Substitution notes on a nanobody against a bacterial DUF4442 domain-containing protein

The target is a DUF4442 domain-containing protein from Bacteria.

Target sequence: MNRLRKLFTERTRESFSLRWFGLTKIPLLSYVGISVAEVSPERMVVRIPLRRRTRNHLGSMYFGVLCVGADCAAGALAMYLIRRQPEHIALVFKDFNAGFLKRAEGEVEFCCSQGKEIADLVAQAAASDERVERQVEVIATVPSSGLEPVARFKLTLSLKKRAKPGQSGQAIAAS

Starting nanobody, numbered sequentially from its first residue: QVQLQESGGGLVQPGGSLRLSCAASGTIVSTDIMGWYRQAPGKERELVASIKYSGYKYYAESVEGRFTISRDNVKNTLYLQMNSLKPEDTAMYYCRDMTRDSWGQGTQVTVSS

Here is the predicted structure of the unmutated complex.
Amino acid sequence: MNRLRKLFTERTRESFSLRWFGLTKIPLLSYVGISVAEVSPERMVVRIPLRRRTRNHLGSMYFGVLCVGADCAAGALAMYLIRRQPEHIALVFKDFNAGFLKRAEGEVEFCCSQGKEIADLVAQAAASDERVERQVEVIATVPSSGLEPVARFKLTLSLKKRAKPGQSGQAIAAS
Amino acid sequence: QVQLQESGGGLVQPGGSLRLSCAASGTIVSTDIMGWYRQAPGKERELVASIKYSGYKYYAESVEGRFTISRDNVKNTLYLQMNSLKPEDTAMYYCRDMTRDSWGQGTQVTVSS
């Protein structure tokens, strides 16, 4: 019986994966203290604390850190969905638009709730050799301050199926 | 595009209760954050309560303990249960999709003897 493995929440597993990825691949993620607050096939919520190392000169969260949170919310959801199917799919963001609405004066949560649209895009990428794209949205809030959005982000997710390593000498090159 | 329609407002005596509803329609995926605002005569519109898709809730200090926000994520319906109403709760109450910044037309709540 695998009840103990079922007791591990996907939240805990994904937060550990994100932190480990930060320690090994993108140290900035470890530096800002990002964690997964919620994960499902439909949505991803990541969290960044307001601390000295994430704070700007006015005491609110530095806008660059807000951009890291948005990148991670959308990217982590997309990677979560990509890992749930067998094809090698490369992920990049084609563009990134940020609207800053209010000062972020507390811990910030970043939500991408477009898991269904992203899963459809992953399926399209897996079924063909064509690059497929979709704009996704991430909303940043400070839960302790009434949940009014402090920032809105629009990112264009771009996916393309990759050949497995060794099938073509040229397929392993850059992304 | 989201269209929001409030209902459940009315006239009630101090100490009474009302339940507001807000139905969302249109071609929308589930929205993350919804909330209730109110605007009393001569005052600015203020946040009363908000709720995330996850169920995490926020209340303004003036209503905490008396009002309960809830949502039905399947029906995309937002509710506000208002108990122990006071004359100062008299206002036009608005539903907002805070993720998409969409507003309803409002429903009047009047608390008077």
């Amino acid at each position: 019986m695998n009840r103990l493995r079922k007791l591990f929440t996907e939240r805990t597993r994904e937060s550990f994966s994100l932190r480990w990825f930060g320690l090994t691949k993108i140290p900035l993620l470890s530096y800002v203290g990002i964690s997964v607050a919620e994960v499902s096939p439909e949505r991803m919520v990541v969290r960044i604390p307001l601390r000295r190392r994430t704070r700007n000169h006015l005491g609110s969260m530095y806008f660059g850190v807000l951009c890291v949170g948005a990148d991670c919310a959308a990217g982590a959801l997309a990677m979560y969905l990509i890992r749930r199917q067998p094809e090698h799919i490369a992920l990049v963001f084609k563009d990134f638009n940020a609207g800053f609405l209010k000062r972020a004066e507390g811990e910030v949560e970043f939500c991408c709730s477009q898991g269904k649209e992203i899963a459809d895009l992953v399926a399209q990428a897996a079924a063909s050799d064509e690059r497929v794209e979709r704009q996704v949205e991430v909303i940043a809030t400070v839960p302790s301050s009434g949940l009014e959005p402090v920032a809105r982000f629009k990112l264009t997710l771009s996916l393309k199926k990759r050949a497995k390593p060794g099938q073509s000498g040229q397929a392993i090159a850059a992304s | 595009q989201v269209q929001l329609q409030e209902s459940g407002g009315g006239l009630v005596q101090p100490g009474g209760s009302l339940r507001l509803s807000c139905a969302a329609s249109g071609t929308i995926v589930s929205t993350d954050i919804m909330g209730w605002y109110r605007q009393a005569p001569g005052k600015e519109r203020e946040l009363v309560a908000s709720i995330k898709y996850s169920g995490y809730k926020y209340y303004a200090e003036s209503v905490e303990g008396r009002f309960t926000i809830s949502r039905d994520n399947v029906k995309n319906t937002l509710y506000l249960q208002m108990n122990s109403l006071k004359p100062e709760d008299t206002a036009m109450y608005y539903c907002r999709d805070m993720t998409r910044d969409s507003w309803g037309q409002g429903t009047q709540v009047t608390v008077s003897s």

Structures and binding outcomes alike are computed here; nothing has been measured at the bench.

Trial 1 makes two substitutions in CDR3 of the starting design: arginine 96 to lysine and arginine 100 to asparagine. Against the target, the double variant is predicted to perform better than the starting design, and it becomes the working design. Arg96 forms a salt bridge with target Glu148 but also sits near target Arg152, a like charge, and Arg100 only grazes Arg152. Neither Lys96 nor Asn100 keeps a steady contact with the target. Easing the crowd of positive charge around Arg152 may outweigh the lost salt bridge, though the two changes are not separated.

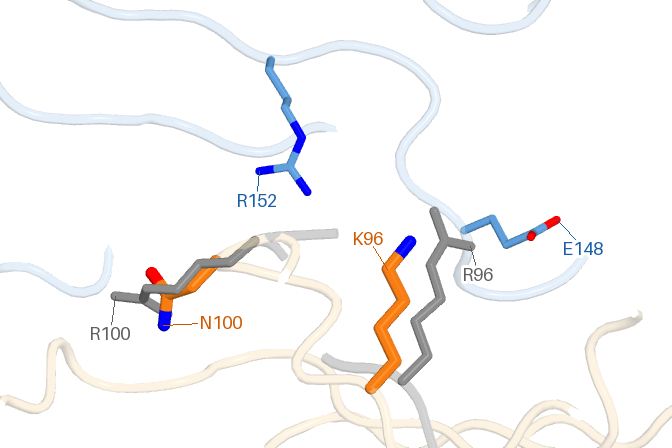
Arginine 96 to lysine and arginine 100 to asparagine, with the old side chains in gray, the new ones in orange, and target residues Glu148 and Arg152 in blue. In every panel, a dashed line is a polar contact in that particular model; the text counts only contacts that most of the models share.

Trial 2 is a single substitution in CDR2, tyrosine 58 to leucine. Once the leucine is adopted, the binder is predicted to bind the target far more loosely, so the working design stays as it is. Tyr58 lies against target Ser145 and Gly146. With Leu58 the model finds no placement it can trust, so no new contacts can be read. Leucine is greasy but lacks both the aromatic ring and the hydroxyl, and one or both probably matter here.

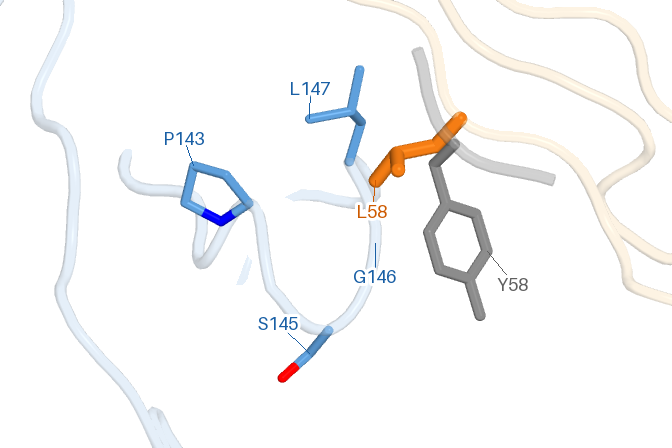
Tyrosine 58 to leucine, shown with target residues Pro143, Ser145, Gly146 and Leu147.

Trial 3 pairs tyrosine 53 to phenylalanine in CDR2 with methionine 98 to glycine in CDR3. Here is the call for the pair: predicted binding is sharply down, and the working design is kept. Tyr53 rests on target Arg43. Met98 covers target Glu148, and its backbone hydrogen-bonds to Arg152. The variant's pose is too uncertain to show what replaces these contacts. Glycine has no side chain to cover Glu148, a likely part of the loss, but the share owed to Phe53 cannot be told.

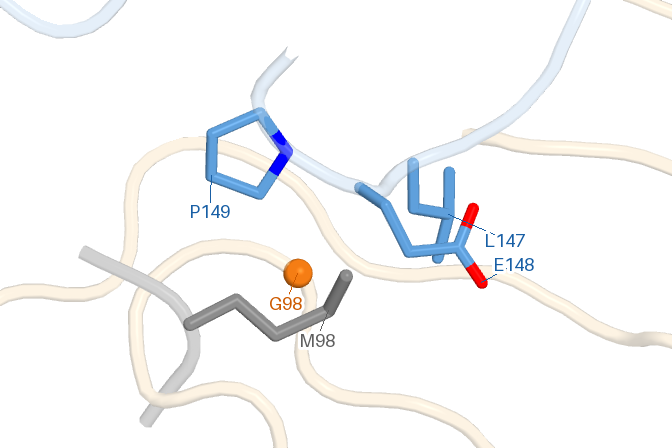
Methionine 98 to glycine, shown with target residues Leu147, Glu148 and Pro149.

Trial 4 changes two CDR2 positions, lysine 52 to alanine and tyrosine 56 to phenylalanine. Double variant vs. the working design (predicted binding): a large advantage to the working design, which carries on unchanged. Lys52 makes a salt bridge with target Glu109 and touches Leu147, while Tyr56 lies against Pro143 and Leu147. The model gives no dependable position for either replacement. Alanine can neither pair with Glu109 nor reach far, which may be the larger fault, but the trial does not isolate it from the lost tyrosine hydroxyl.

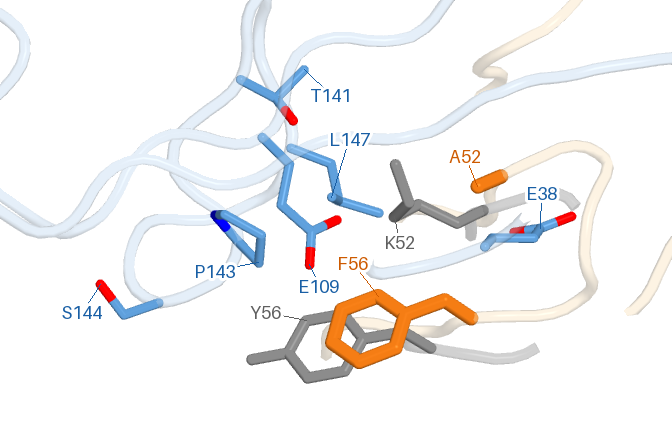
Lysine 52 to alanine and tyrosine 56 to phenylalanine, shown with target residues Glu38, Glu109, Thr141, Pro143, Ser144 and Leu147.

Trial 5 returns to position 52 alone, lysine to asparagine. When Asn52 is introduced into the working design, predicted binding to the target improves greatly, and the substitution is carried forward. The salt bridge from Lys52 to target Glu109 disappears, while the contact with Leu147 remains. The neighbouring Tyr53 now hydrogen-bonds to Glu109 and lies against Val45 and Cys111. In exchange, Asp32 loses its contact with Cys111 and Ile33 its contact with Thr141. The shorter, uncharged asparagine probably leaves Glu109 free for Tyr53.

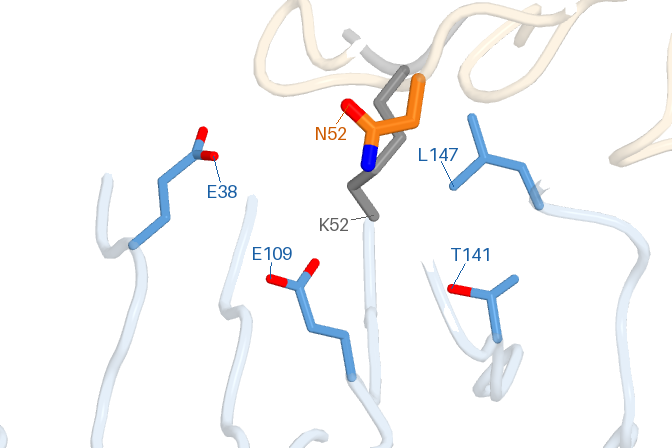
Lysine 52 to asparagine, shown with target residues Glu38, Glu109, Thr141 and Leu147.

Trial 6 substitutes methionine 98 in CDR3 with leucine. Against the target, the Leu98 form is predicted to perform about on a par with the working design, so it is not carried forward. Met98 covers target Glu148 and its backbone hydrogen-bonds to Arg152. Leu98 does both and also touches Pro149. The two side chains are similar in size and greasiness, which fits the near tie.

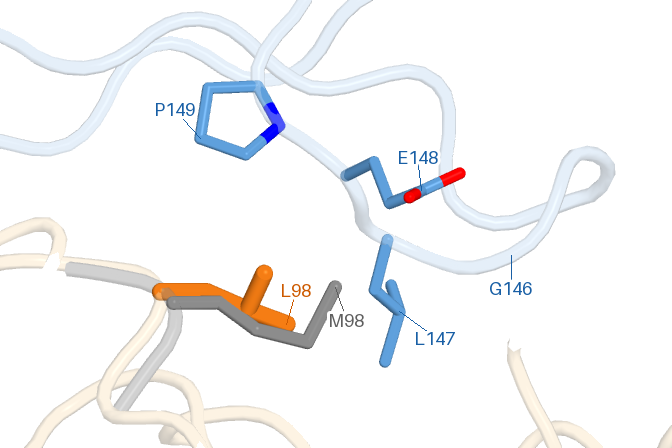
Methionine 98 to leucine, shown with target residues Gly146, Leu147, Glu148 and Pro149.

Trial 7 alters two CDR2 serines, serine 50 to lysine and serine 54 to valine. Once both are adopted, the binder is predicted to bind the target much more loosely, and the working design stands. The Ser50 side chain hydrogen-bonds to the backbone of target Gly146 and touches Leu147; Ser54 hydrogen-bonds to Glu38. The new pose cannot be relied on. Valine cannot make a side-chain hydrogen bond to Glu38, and lysine is far bulkier than serine; either could account for the drop.

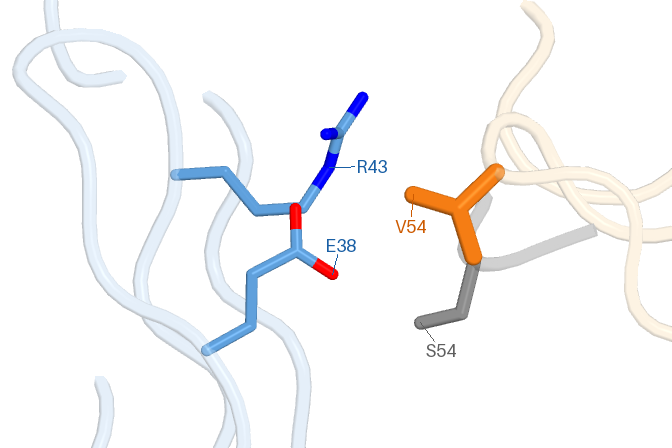
Serine 54 to valine, with the variant laid onto the earlier design's pose, beside target residues Glu38 and Arg43.

Trial 8 tests position 50 by itself, serine to leucine. Here is the call for Leu50: predicted binding is far down, and the serine stays in the working design. Ser50 is the residue that hydrogen-bonds to the Gly146 backbone and sits against Leu147 of the target. No reliable pose emerges for the leucine. Leucine is larger and cannot hydrogen-bond through its side chain, so the likely cost is the Gly146 bond, the fit, or both.

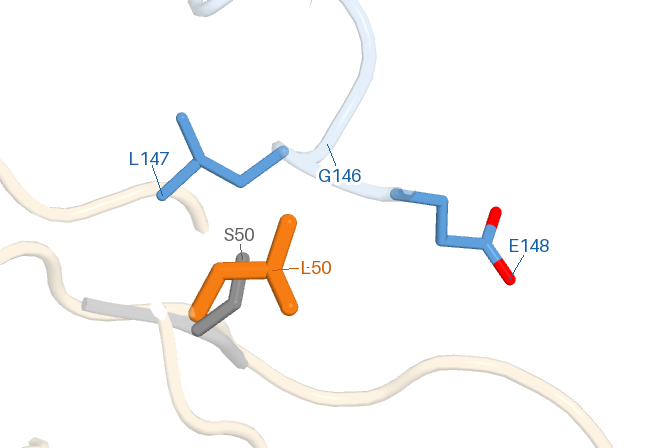
Serine 50 to leucine, with the variant laid onto the earlier design's pose, beside target residues Gly146, Leu147 and Glu148.

Trial 9 joins isoleucine 33 to tyrosine in CDR1 with serine 54 to lysine in CDR2. Double variant vs. the working design (predicted binding): a large advantage to the working design, which is retained. Ile33 touches target Leu147; Tyr33 instead reaches Cys111, Ile139 and Thr141. Ser54's hydrogen bond to Glu38 becomes a salt bridge from Lys54, which also lies near the like-charged Arg47. Tyr53 gives up Cys111 and moves against Glu38. The added contacts do not pay off in the prediction, perhaps because the bulkier Tyr33 disturbs Tyr53.

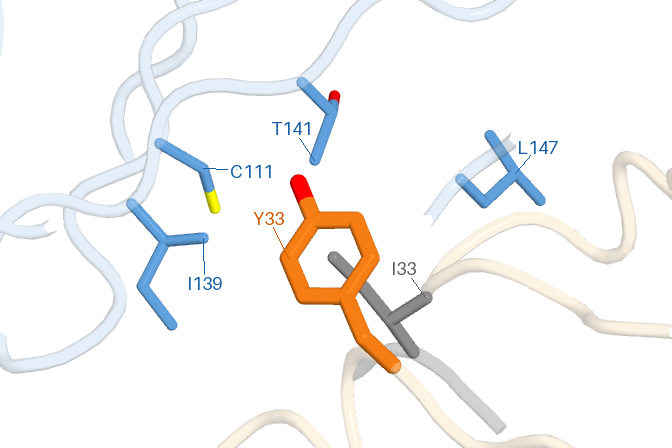
Isoleucine 33 to tyrosine, shown with target residues Cys111, Ile139, Thr141 and Leu147.

Trial 10 combines tyrosine 56 to valine in CDR2 with methionine 98 to aspartate in CDR3. When the pair is introduced into the working design, predicted binding to the target declines severely, and neither change is kept. Tyr56 contacts target Pro143 and Leu147, and Met98 covers Glu148 while its backbone bonds to Arg152. The model is unsure where the variant sits. Asp98 would bring a negative charge towards Glu148, a plausible source of repulsion, though Val56 may contribute as well.

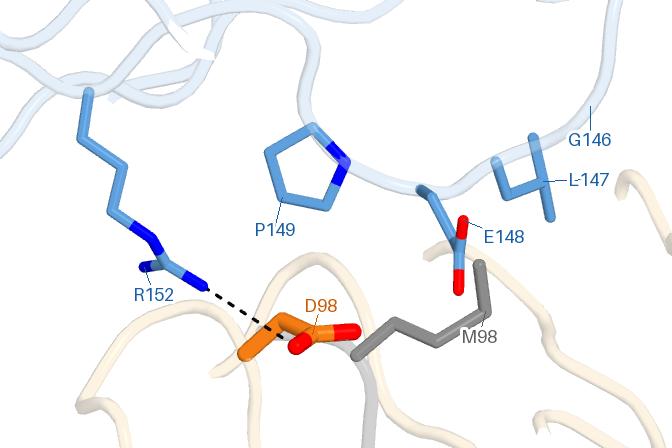
Methionine 98 to aspartate, shown with target residues Gly146, Leu147, Glu148, Pro149 and Arg152.

Trial 11 puts lysine back at position 52 in CDR2, in place of asparagine, and changes asparagine 100 in CDR3 to glutamate. Against the target, this form is predicted to perform far worse than the working design, which remains in place. Asn52 touches target Leu147, whereas Asn100 has no steady contact. Neither new side chain is placed with confidence. The result agrees with the earlier preference for asparagine over lysine at 52, but the effect of Glu100 is not separated from it.

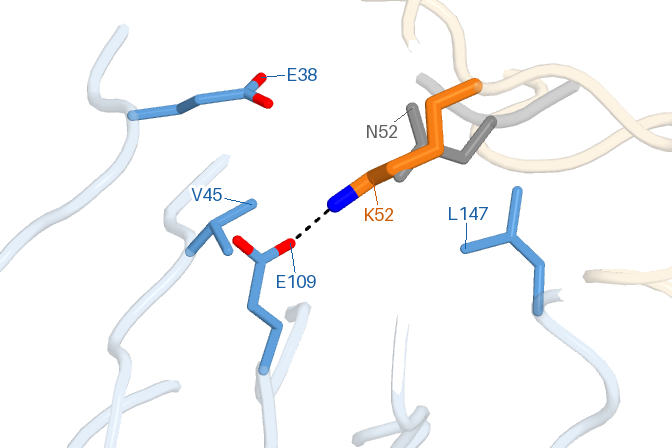
Asparagine 52 to lysine, shown with target residues Glu38, Val45, Glu109 and Leu147.

Trial 12 revisits position 58 in CDR2, tyrosine to threonine. Once Thr58 is adopted, the binder is predicted to bind the target far more loosely, and the tyrosine stays. Tyr58 now lies along target Ser144, Ser145 and Gly146. The threonine variant has no pose worth reading. Threonine keeps a hydroxyl but is much smaller and has no ring, so a hydroxyl alone seems not to be enough here.

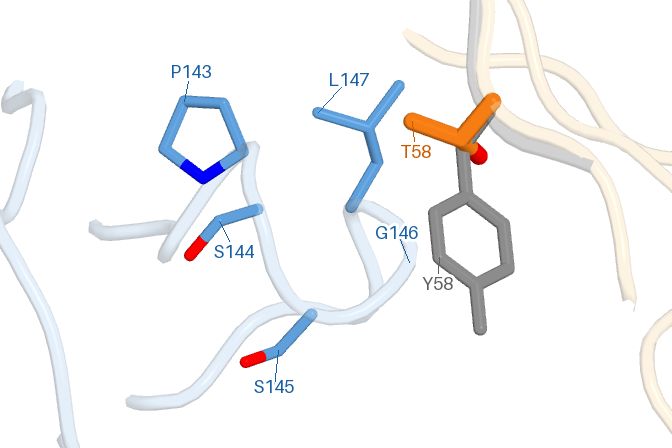
Tyrosine 58 to threonine, with the variant laid onto the earlier design's pose, beside target residues Pro143, Ser144, Ser145, Gly146 and Leu147.

Trial 13 makes valine 29 in CDR1 isoleucine and methionine 98 in CDR3 phenylalanine. Here is the call for the pair: predicted binding is roughly flat, and the working design is left alone. Position 29 has no steady target contact before or after. Phe98 keeps Met98's cover of target Glu148 and the backbone hydrogen bond to Arg152, and adds Pro149. Phenylalanine is another large, greasy side chain, so the spot appears to accept more than one shape.

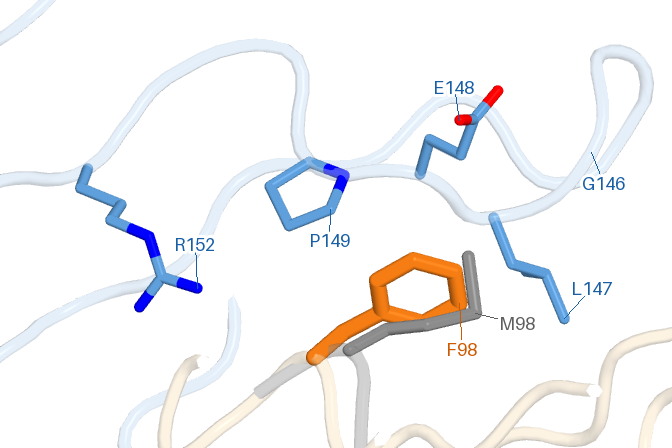
Methionine 98 to phenylalanine, shown with target residues Gly146, Leu147, Glu148, Pro149 and Arg152.

Trial 14 pairs asparagine 52 to aspartate in CDR2 with aspartate 101 to histidine in CDR3. Double variant vs. the working design (predicted binding): a large advantage to the working design, which goes on as before. Asn52 touches target Leu147, and Asp101 makes only a fleeting approach to Arg152. The variant's contacts cannot be assigned. Asp52 would put a negative charge near Glu109, which may repel it, but His101 could share the blame.

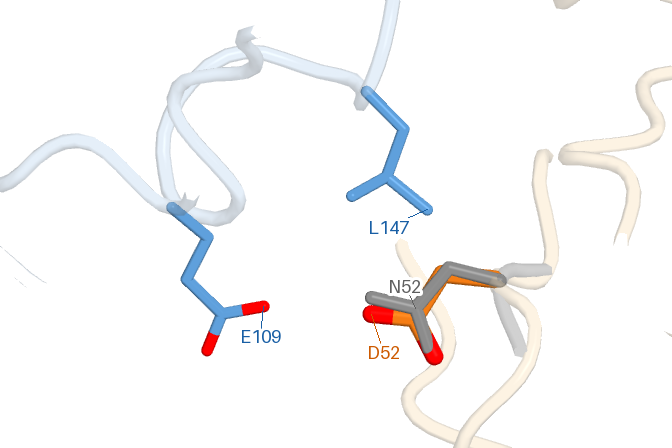
Asparagine 52 to aspartate, with the variant laid onto the earlier design's pose, beside target residues Glu109 and Leu147.

Trial 15 substitutes isoleucine 28 with threonine in CDR1 and lysine 57 with alanine in CDR2. When both are introduced into the working design, predicted binding to the target improves, and both are carried forward. None of the four side chains, old or new, has a steady contact with the target. The contacts therefore do not explain the gain, nor does the trial show which substitution matters.

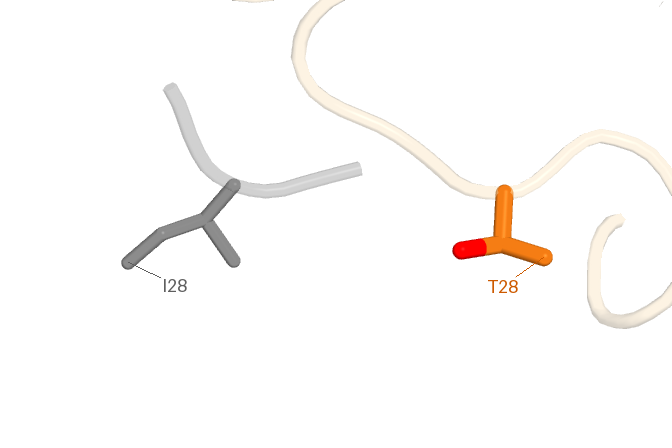
Isoleucine 28 to threonine, with the old binder laid onto the new pose and no target residue close enough to be drawn.

Trial 16 changes isoleucine 33 in CDR1 to leucine and threonine 99 in CDR3 to tyrosine. Against the target, the double variant is predicted to perform far worse than the working design, which is kept. Ile33 touches target Leu147. Thr99 lies against Ile139, and its backbone hydrogen-bonds to Arg152. The model cannot settle the variant's pose. Since leucine is close to isoleucine in size and greasiness, the much larger Tyr99 is the likelier culprit, but this remains unproven.

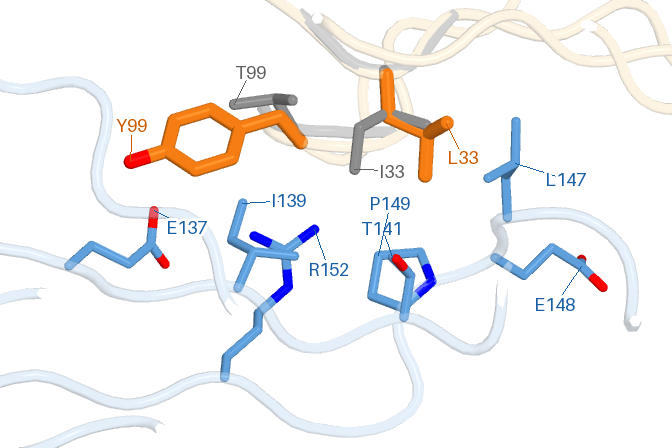
Isoleucine 33 to leucine and threonine 99 to tyrosine, with the variant laid onto the earlier design's pose, beside target residues Glu137, Ile139, Thr141, Leu147, Glu148, Pro149 and Arg152.

Trial 17 takes tyrosine 56 in CDR2 to lysine. Once Lys56 is adopted, the binder is predicted to bind the target about as before, so the tyrosine remains in the working design. Tyr56 touches target Pro143 and Leu147; Lys56 keeps only Pro143, and the nearby Tyr58 loses Ser144. Lysine's long carbon chain can still cover Pro143, which may be why so little changes.

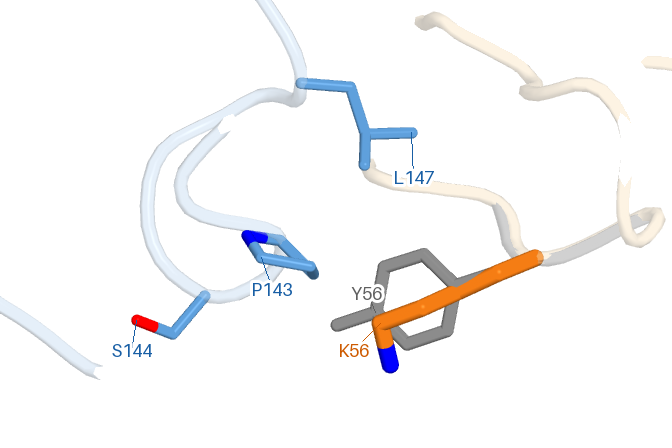
Tyrosine 56 to lysine, shown with target residues Pro143, Ser144 and Leu147.

Trial 18 alters serine 50 to proline and tyrosine 58 to histidine, both in CDR2. Here is the call for the pair: predicted binding is far down, and the working design is unchanged. Pro50 still touches target Leu147 but loses Ser50's hydrogen bond to the Gly146 backbone, which proline's side chain cannot make. His58 has no steady contact, where Tyr58 spans Ser144 through Leu147. Framework residues Tyr37 and Leu47 also lose their packing against Glu148 and Gly146. The damage is broad, and the two changes cannot be ranked.

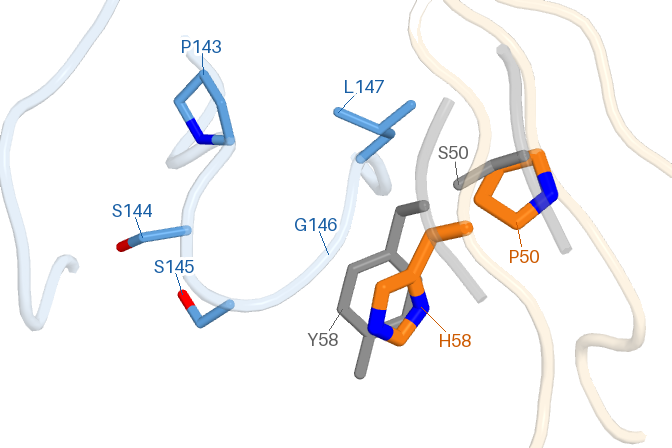
Serine 50 to proline and tyrosine 58 to histidine, shown with target residues Pro143, Ser144, Ser145, Gly146 and Leu147.

The best design overall is the one from trial 15. It carries Thr28, Asn52, Ala57, Lys96 and Asn100, and is predicted to bind far better than the starting design, with moderate confidence in its modelled interface.

Final sequence: QVQLQESGGGLVQPGGSLRLSCAASGTTVSTDIMGWYRQAPGKERELVASINYSGYAYYAESVEGRFTISRDNVKNTLYLQMNSLKPEDTAMYYCKDMTNDSWGQGTQVTVSS

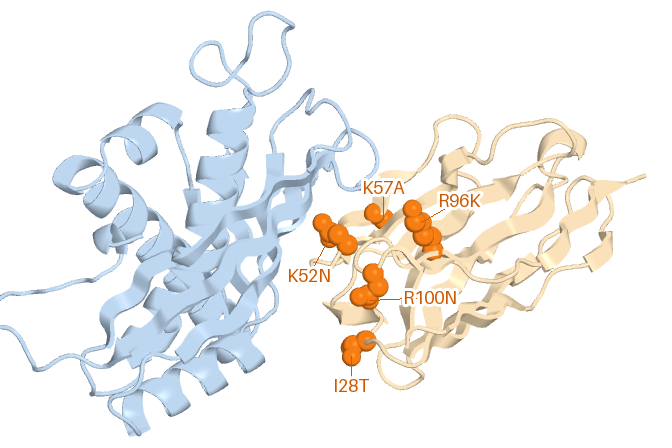
The whole final complex, with the target in pale blue, the binder in pale orange, and the side chains that differ from the start as orange spheres.

What this target wants, as far as the predictions go, is a closely fitted CDR2 on the loop from Pro143 to Pro149. They favor tyrosine at 58, where leucine and threonine each fail alone, and a small serine at 50, whose side chain bonds to the Gly146 backbone; leucine alone fails there, and lysine and proline fail in company. At 52 they favor asparagine, short, polar and uncharged. It clearly beats lysine on its own, while alanine and aspartate fail only alongside other changes. Tyr53 then reaches Glu109, Val45 and Cys111, and Ser54 bonds to Glu38; replacements at both positions fare badly, but always in pairs.

Position 98 needs a sizeable greasy side chain over Glu148: methionine and leucine are nearly equal, phenylalanine looks similar, and glycine and aspartate sit in losing pairs. Position 56 is more forgiving, since lysine roughly matches tyrosine. Ile33 and Thr99 are best left alone, although their replacements were never tested singly. Near Arg152, the predictions favor less positive charge from the binder, on the evidence of one paired trial. The things to avoid are bulk at 50, loss of the tyrosine at 58, and trust in contact counting alone: an added salt bridge accompanied a large predicted loss, and the gain from positions 28 and 57 came without any target contact.